# Fitting a nanobody to a Chloroflexota cupin

An arginine flanked by glycines supplies the only positively charged side chain in this binding site. Its loop lies alongside strands bearing glutamates and a stretch of leucines, alanines and prolines. The target is a cupin domain-containing protein from Chloroflexota, and the binder is a nanobody.

Target sequence: MLRRLDPERELVTFDGSRIVEVLGRVATDNAAMSVARIVMPAGRGQPLRRNRFHEVLIVVEGSCEVALPTGTLVLRPNDVLELPALTLYAECGGANGCVAWAICTPAFSRDLVEFLA

Starting nanobody: QVQLQESGGGLVQAGGSLTLSCAVSGLIAQFYQMGWFRQAPGKEREFVAAIGPFGSRTYYTDSVKGRFTISRDNAKNTVFLQMNSLKPEDTAVYYCAASRWFSRLYYDDAEEYDYWGQGTQVTVSS

Backbone model:
């Protein structure tokens, strides 16, 4: 089944990221996995959290800095970051922002995200 | 409850040194950008220094560059400001702050910091 970005399904998070889910609980009633395109503004991102899903981030444009228990990483186009469930991390779009794809198994749900103080 | 507690302020002669500490509770501080700001009487709060998650980057305002060093001890959840070659112009209340954002763009903007300490007085006599 071919899936295409639908700009009318875009949502904007509190940090200003623009997210379009192409596959998942909302877009396709699929709980097994989700696929979403994320556009992060420069200098913003999701704060410290851990998730009850496995996440894969694929950067296609710009850069993203990710803080992990092992230190910080800079993700560049064509980098793939794997984030096993329950990994603590925070992220921040680079100076020119970041365009990335996020793949989650099981599918993303807000109930599976724990933000820490 | 998130708390940032500064210590190490005091009276020091010009040319002297002080080390400020900021003890953090209620956050896993190594994931946050930490900053030091200062406010002299009758002036606006101004940026002094910042340090990124896990010590990834450090930033300094021009007037303190080469004299002040920001550092962090992730095991103790503590941030430090080593102040050397102190001048009367460094007299101020010094504040520790934490930001969920670790941007290279906004490290010096007080409005971008989410949590603040109560401040510690530093007085430099000539």
């Amino acid at each position: 089944m071919l899936r295409r970005l639908d700009p009318e399904r875009e949502l904007v998070t509190f940090d200003g990221s623009r997210i379009v889910e192409v596959l998942g609980r909302v877009a396709t009633d699929n709980a097994a996995m989700s696929v979403a395109r994320i556009v992060m503004p420069a200098g913003r991102g999701q704060p410290l959290r851990r998730n009850r899903f496995h996440e894969v981030l694929i950067v296609v444009e710009g850069s993203c800095e990710v803080a992990l228990p092992t230190g910080t990483l800079v993700l560049r186009p064509n980098d793939v970051l794997e984030l096993p469930a329950l990994t603590l991390y925070a992220e921040c779009g680079g100076a020119n922002g970041c365009v990335a794809w996020a793949i989650c198994t099981p599918a993303f749900s807000r109930d599976l995200v724990e933000f820490l103080a | 409850q998130v708390q940032l507690q500064e210590s190490g302020g005091g009276l020091v002669q010009a040319g002297g040194s002080l080390t400020l500490s900021c003890a953090v509770s209620g956050l896993i501080a190594q994931f946050y950008q930490m900053g030091w700001f200062r406010q002299a009487p009758g002036k606006e709060r101004e940026f002094v220094a910042a340090i990124g998650p896990f010590g990834s980057r450090t930033y300094y305002t021009d007037s303190v560059k080469g004299r002040f060093t920001i550092s962090r001890d992730n095991a103790k959840n503590t941030v430090f400001l080593q102040m050397n070659s102190l001048k009367p112009e460094d007299t101020a209340v010094y504040y520790c702050a934490a930001s969920r954002w670790f941007s290279r763009l906004y490290y010096d903007d007080a409005e971008e910091y989410d949590y603040w300490g109560q401040g510690t007085q530093v007085t430099v006599s000539s």

Nothing here is measured in a lab: every structure and every outcome is a computed prediction. Numbering runs sequentially along each chain, without an antibody scheme.

Initially, the binder's CDR1 and CDR2 cover the target's hydrophobic patch around L48, while CDR3 lies against its A90–C92 strand and A42–R44 loop. Each candidate mutates the working design, the best one so far.

## R57H, F102V and Y115R

R57H, F102V and Y115R versus the working design: predicted binding is far weaker. The model cannot place this candidate reliably, so we have only the old contacts. Binder R57 forms a salt bridge with target E65, which a mostly neutral histidine would struggle to keep. Binder F102 covers target E65, A67 and A90–C92, probably too much ground for valine. Y115 only grazes target A117.

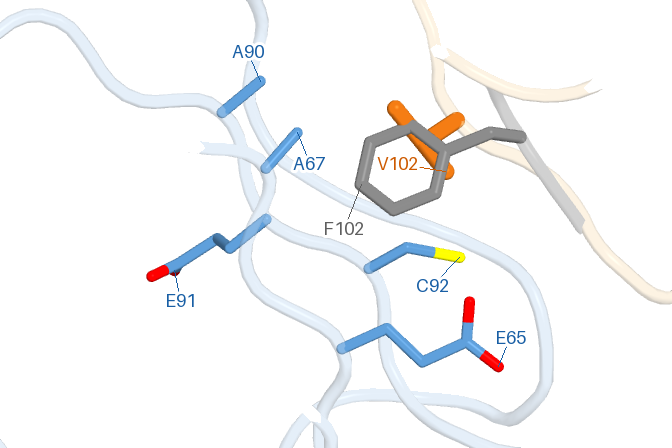
F102V beside target E65, A67 and A90–C92, with the old side chain gray, the new one orange and target residues blue. Only one of the repeated predictions is pictured each time, with dashes for its possible hydrogen bonds; the text goes by what most predictions agree on, which may be fewer bonds.

## Y32W, L105F and Y106E

Carrying Y32W, L105F and Y106E, the binder is predicted to fall far short of the working design. Again, no dependable pose emerges. Binder Y32 originally hydrogen-bonds to the backbone of target A117, L105 rests on A42 and A95, and Y106 lies against G43 and R44. A glutamate near that arginine sounds attractive, but it sacrifices a flat packing surface, and the other two mutations add bulk.

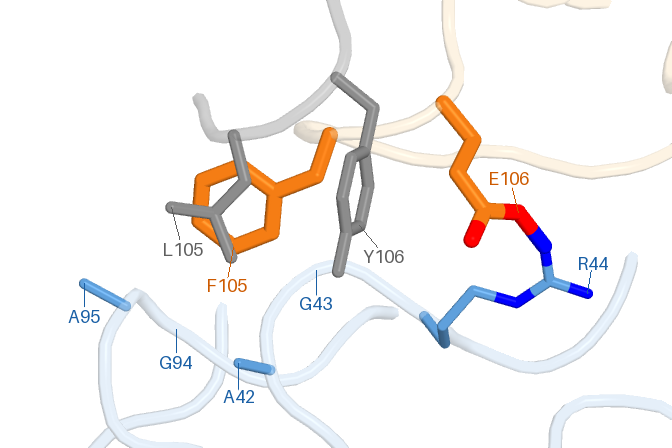
L105F and Y106E near target A42–R44, G94 and A95.

## W101Y and R104P

Binding-wise, the W101Y and R104P variant is predicted to be severely impaired. In the working design, binder W101 packs against target F14 and D15, while R104 skims E65 and V74. Shrinking a ring and constraining the backbone could reshape CDR3, but without a trustworthy pose the cause stays open.

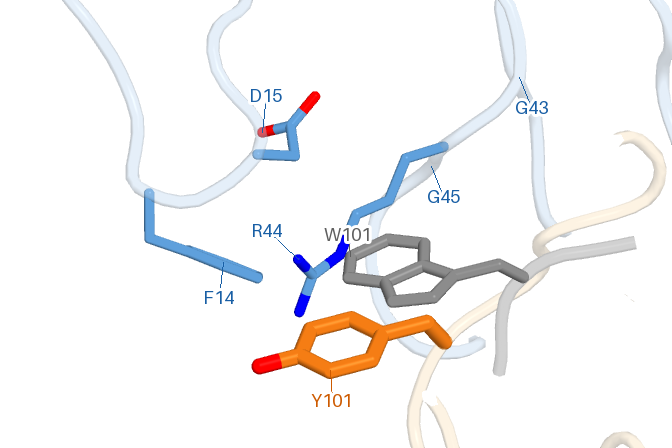
W101Y near target F14, D15 and G43–G45.

## F31Y, R104P and D109R

F31Y, R104P and D109R against the working design: stronger predicted binding. The pose shifts. Binder F31 lay on target L48, A67–P69 and L88, whereas Y31 contacts L48 and L116, and binder F54 picks up L48 and L88. P104 settles on target C92, so proline is acceptable in this company. Position 109 makes no steady contact either way.

Binder L27 and I28 let go, and the hydrogen bond to target A117's backbone passes from Y32 to R100. The rearrangement may be what helps, though no single mutation can claim it. All three carry forward.

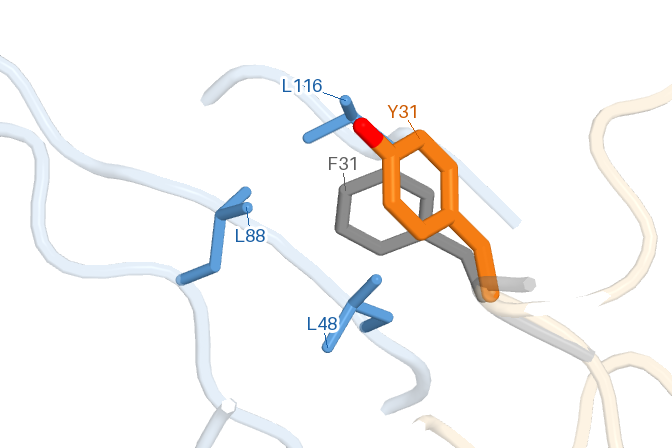
F31Y with target L48, L88 and L116, the old binder overlaid on the new pose.

## S56G, L105F and Y106S

With S56G, L105F and Y106S, the binder is expected to perform far below the working design. Its placement is uncertain. Binder S56 only brushes target A67 and T72, but Y106 packs on G43 and R44 and hydrogen-bonds to A42's backbone, a reach serine lacks. L105F may also crowd target A42, G43 and A95, although it is never tested alone.

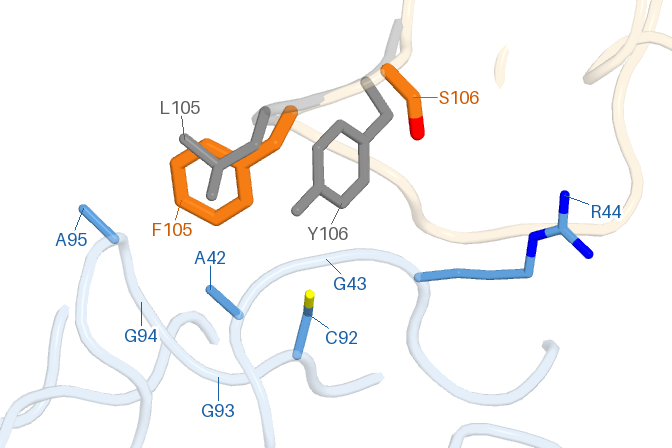
L105F and Y106S beside target A42–R44 and C92–A95.

## F54S, R57N and E112L

For binding, the F54S, R57N and E112L variant is predicted to be much worse. No convincing pose is found. Serine removes the binder ring covering target L48, L68, P69 and L88. The other mutations remove the charges behind both salt bridges, binder R57 to target E65 and binder E112 to target R44. Any of these losses could matter.

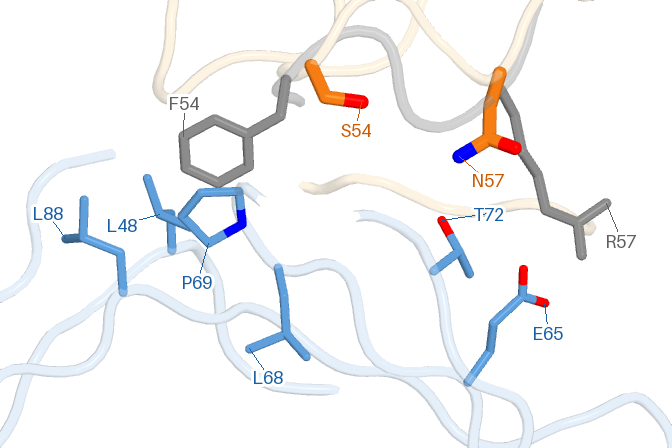
F54S and R57N overlaid on the earlier pose, with target L48, E65, L68, P69, T72 and L88.

## Y32I, F54V and Y106N

Y32I, F54V and Y106N compared with the working design: far weaker in the prediction. Each replaces an aromatic ring with something smaller. Binder I32 hardly reaches target A117, and V54 gains A67 but loses L88. N106 gives up the A42 hydrogen bond and R44 packing, merely grazing G43. A new backbone hydrogen bond between binder G55 and target L68, with other added contacts, apparently cannot compensate.

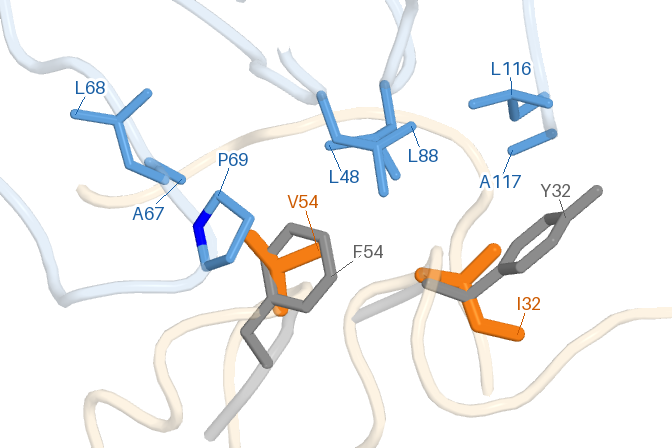
F54V and Y32I with target L48, A67–P69, L88, L116 and A117.

## I28N, G52D and W101Y

Equipped with I28N, G52D and W101Y, the binder is predicted to outperform the working design. Positions 28 and 52 make no steady target contact before or after, and binder Y101 keeps target P47 while losing F14. Those contacts do not explain the gain.

Nearby in CDR2, however, S56 now packs on target G71 and hydrogen-bonds to T72, which R57 also touches. The aspartate at 52 might be reshaping that loop. All three mutations are kept.

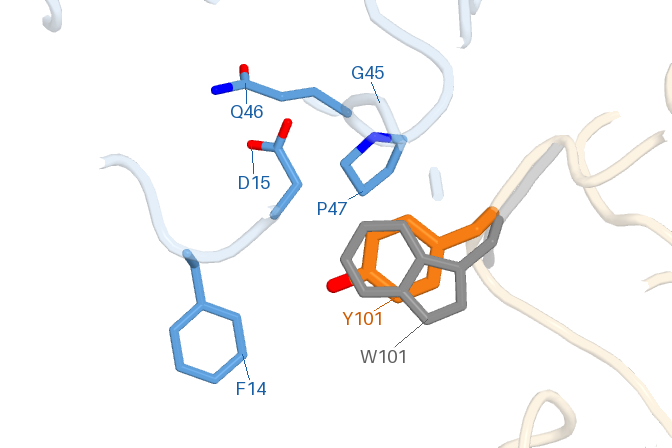
W101Y beside target F14, D15 and G45–P47.

## S56F and P104N

In binding terms, the S56F and P104N variant is predicted to be improved. Binder position 56 trades its hydrogen bond to target T72 for a ring spread over P69, T70 and G71. Proline and glycine offer good surfaces for a flat aromatic side chain.

Binder N104 retains the proline's packing on target E65 and C92 and adds a hydrogen bond to E65, which proline cannot donate. Either mutation could contribute, and both join the working design.

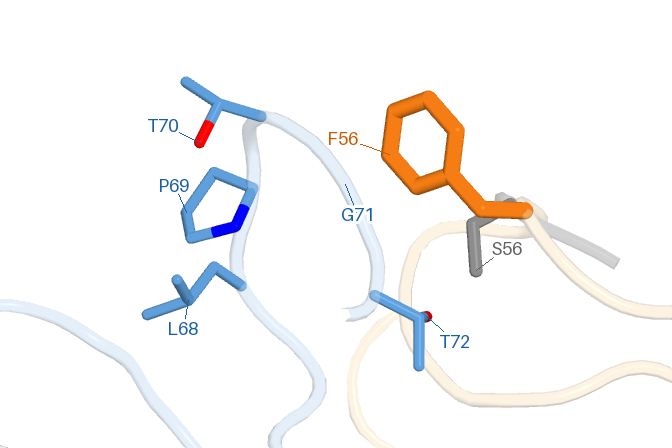
S56F against the target's L68–T72 stretch.

## F54L and S103T

F54L and S103T versus the working design: weaker predicted binding. Both look conservative, and binder T103 preserves the hydrogen bond to target G43's backbone. L54 holds most of the hydrophobic patch but loses target A67, while binder F56 comes off P69–G71. New hydrogen bonds from binder D52 to target T72 and from Y106 to A42 seem insufficient. Perhaps the ring at 54 helps seat the one at 56.

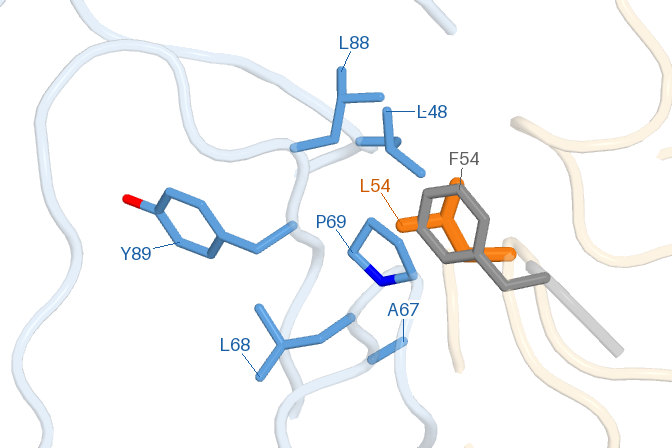
F54L among target L48, A67–P69, L88 and Y89.

## F54V and Y106M

Bearing F54V and Y106M, the binder is expected to underperform the working design. Binder V54 again fails to reach target L88, and F56 loses P69. M106 still packs on target R44 but leaves G43. Despite added contacts to target L48 and T72, the likely lesson is that these aliphatic side chains cover the surface less well than rings.

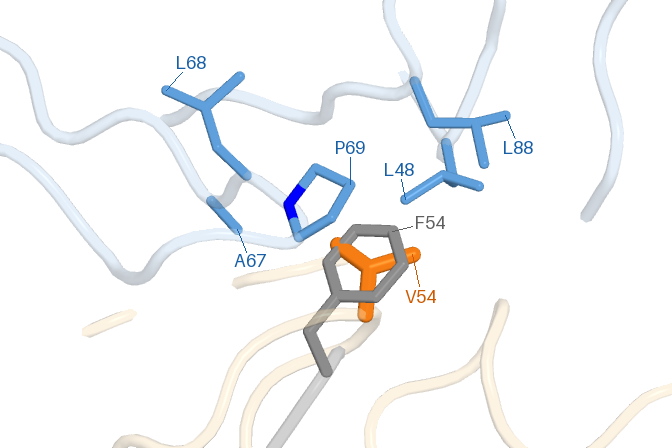
F54V with target L48, A67–P69 and L88.

## R57E, F102V and S103N

Binding-wise, the R57E, F102V and S103N variant is modelled as impaired. Reversing the charge at binder position 57 removes the salt bridge to target E65, although E57 hydrogen-bonds to T72. V102 retains only target A90 from phenylalanine's broad footprint. N103 keeps the G43 hydrogen bond and adds packing on C92, so the first two mutations are the likelier culprits.

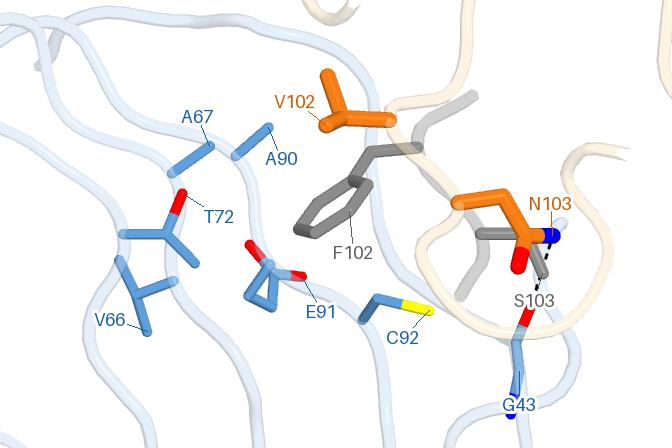
F102V and S103N near target G43, V66, A67, T72 and A90–C92.

## F54V and F56I

F54V and F56I against the working design: predicted binding is far weaker. Binder V54 and Y31 both miss target L88, and I56 makes no steady contact where phenylalanine covered P69–G71. The drop exceeds that of F54V with Y106M, suggesting that the ring at 56 matters and that hydrophobicity alone cannot replace it.

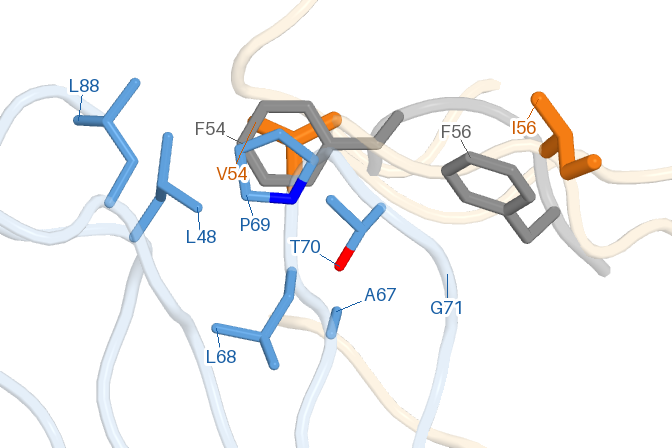
F54V and F56I beside target L48, A67–G71 and L88.

## Y32R, F56Y and N104G

With Y32R, F56Y and N104G, the binder is predicted to lag far behind the working design. Binder Y56 keeps its packing on target P69–G71 and even hydrogen-bonds to P69's backbone, so the trouble may lie elsewhere. R32 swaps packing on target A117 for a hydrogen bond to L116's backbone, and binder R100 also leaves A117. G104 loses the hydrogen bond to target E65 and most of its packing, and may loosen CDR3.

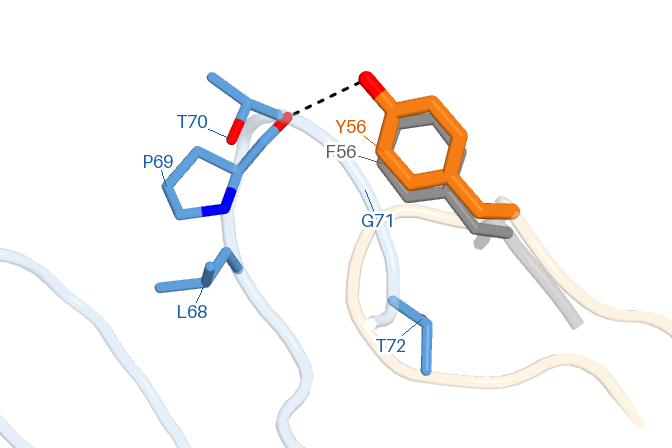
F56Y along target L68–T72.

## Y31D, Y32T and S103R

For binding, the Y31D, Y32T and S103R variant is predicted to be greatly impaired. Binder D31 puts a charge against target L48 and L88 and loses L116, while T32 scarcely reaches A117. R103 trades the backbone hydrogen bond to target G43 for one to G45, but brings its positive charge close to R44. Thinner packing and repulsion plausibly both contribute.

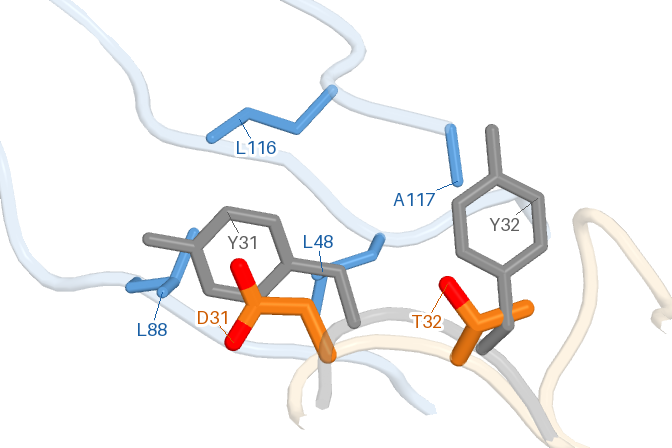
Y31D and Y32T with target L48, L88, L116 and A117.

## What this target wants

The best design is the one completed by S56F and P104N. Relative to the start, it carries I28N, F31Y, G52D, S56F, W101Y, R104N and D109R. Its predicted binding is far better, and its interface is modelled with confidence.

Final nanobody: QVQLQESGGGLVQAGGSLTLSCAVSGLNAQYYQMGWFRQAPGKEREFVAAIDPFGFRTYYTDSVKGRFTISRDNAKNTVFLQMNSLKPEDTAVYYCAASRYFSNLYYDRAEEYDYWGQGTQVTVSS

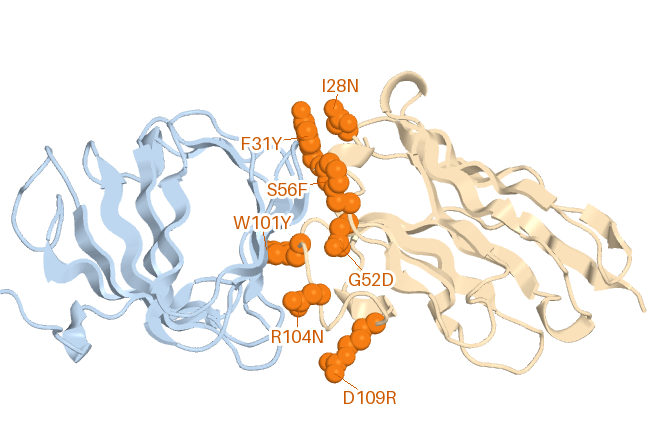
The whole final complex, with the target pale blue, the binder pale orange and side chains that differ from the start as orange spheres.

The predictions favor broad aromatic coverage, though mutations always came in groups, leaving each position's share an inference. Binder F54 covers the target's L48, A67–P69 and L88 patch, F56 lies over P69–G71, and F102 spans E65, A67 and A90–C92. Tyrosines complete the surface: Y31 on the target's leucines, Y32 on A117, Y101 on F14 and P47, and Y106 on G43 and R44.

They also favor matched polar partners: binder R57 and N104 for target E65, and binder E112 for target R44. Beside that arginine's loop, a small hydrogen-bonding side chain at 103 and leucine at 105 appear to fit.

The models argue against replacing the rings at 32, 54, 56, 102 or 106 with non-aromatic side chains, and against putting charge on the leucine patch or another arginine beside R44. An extra hydrogen bond is not expected to make up for losing that packing.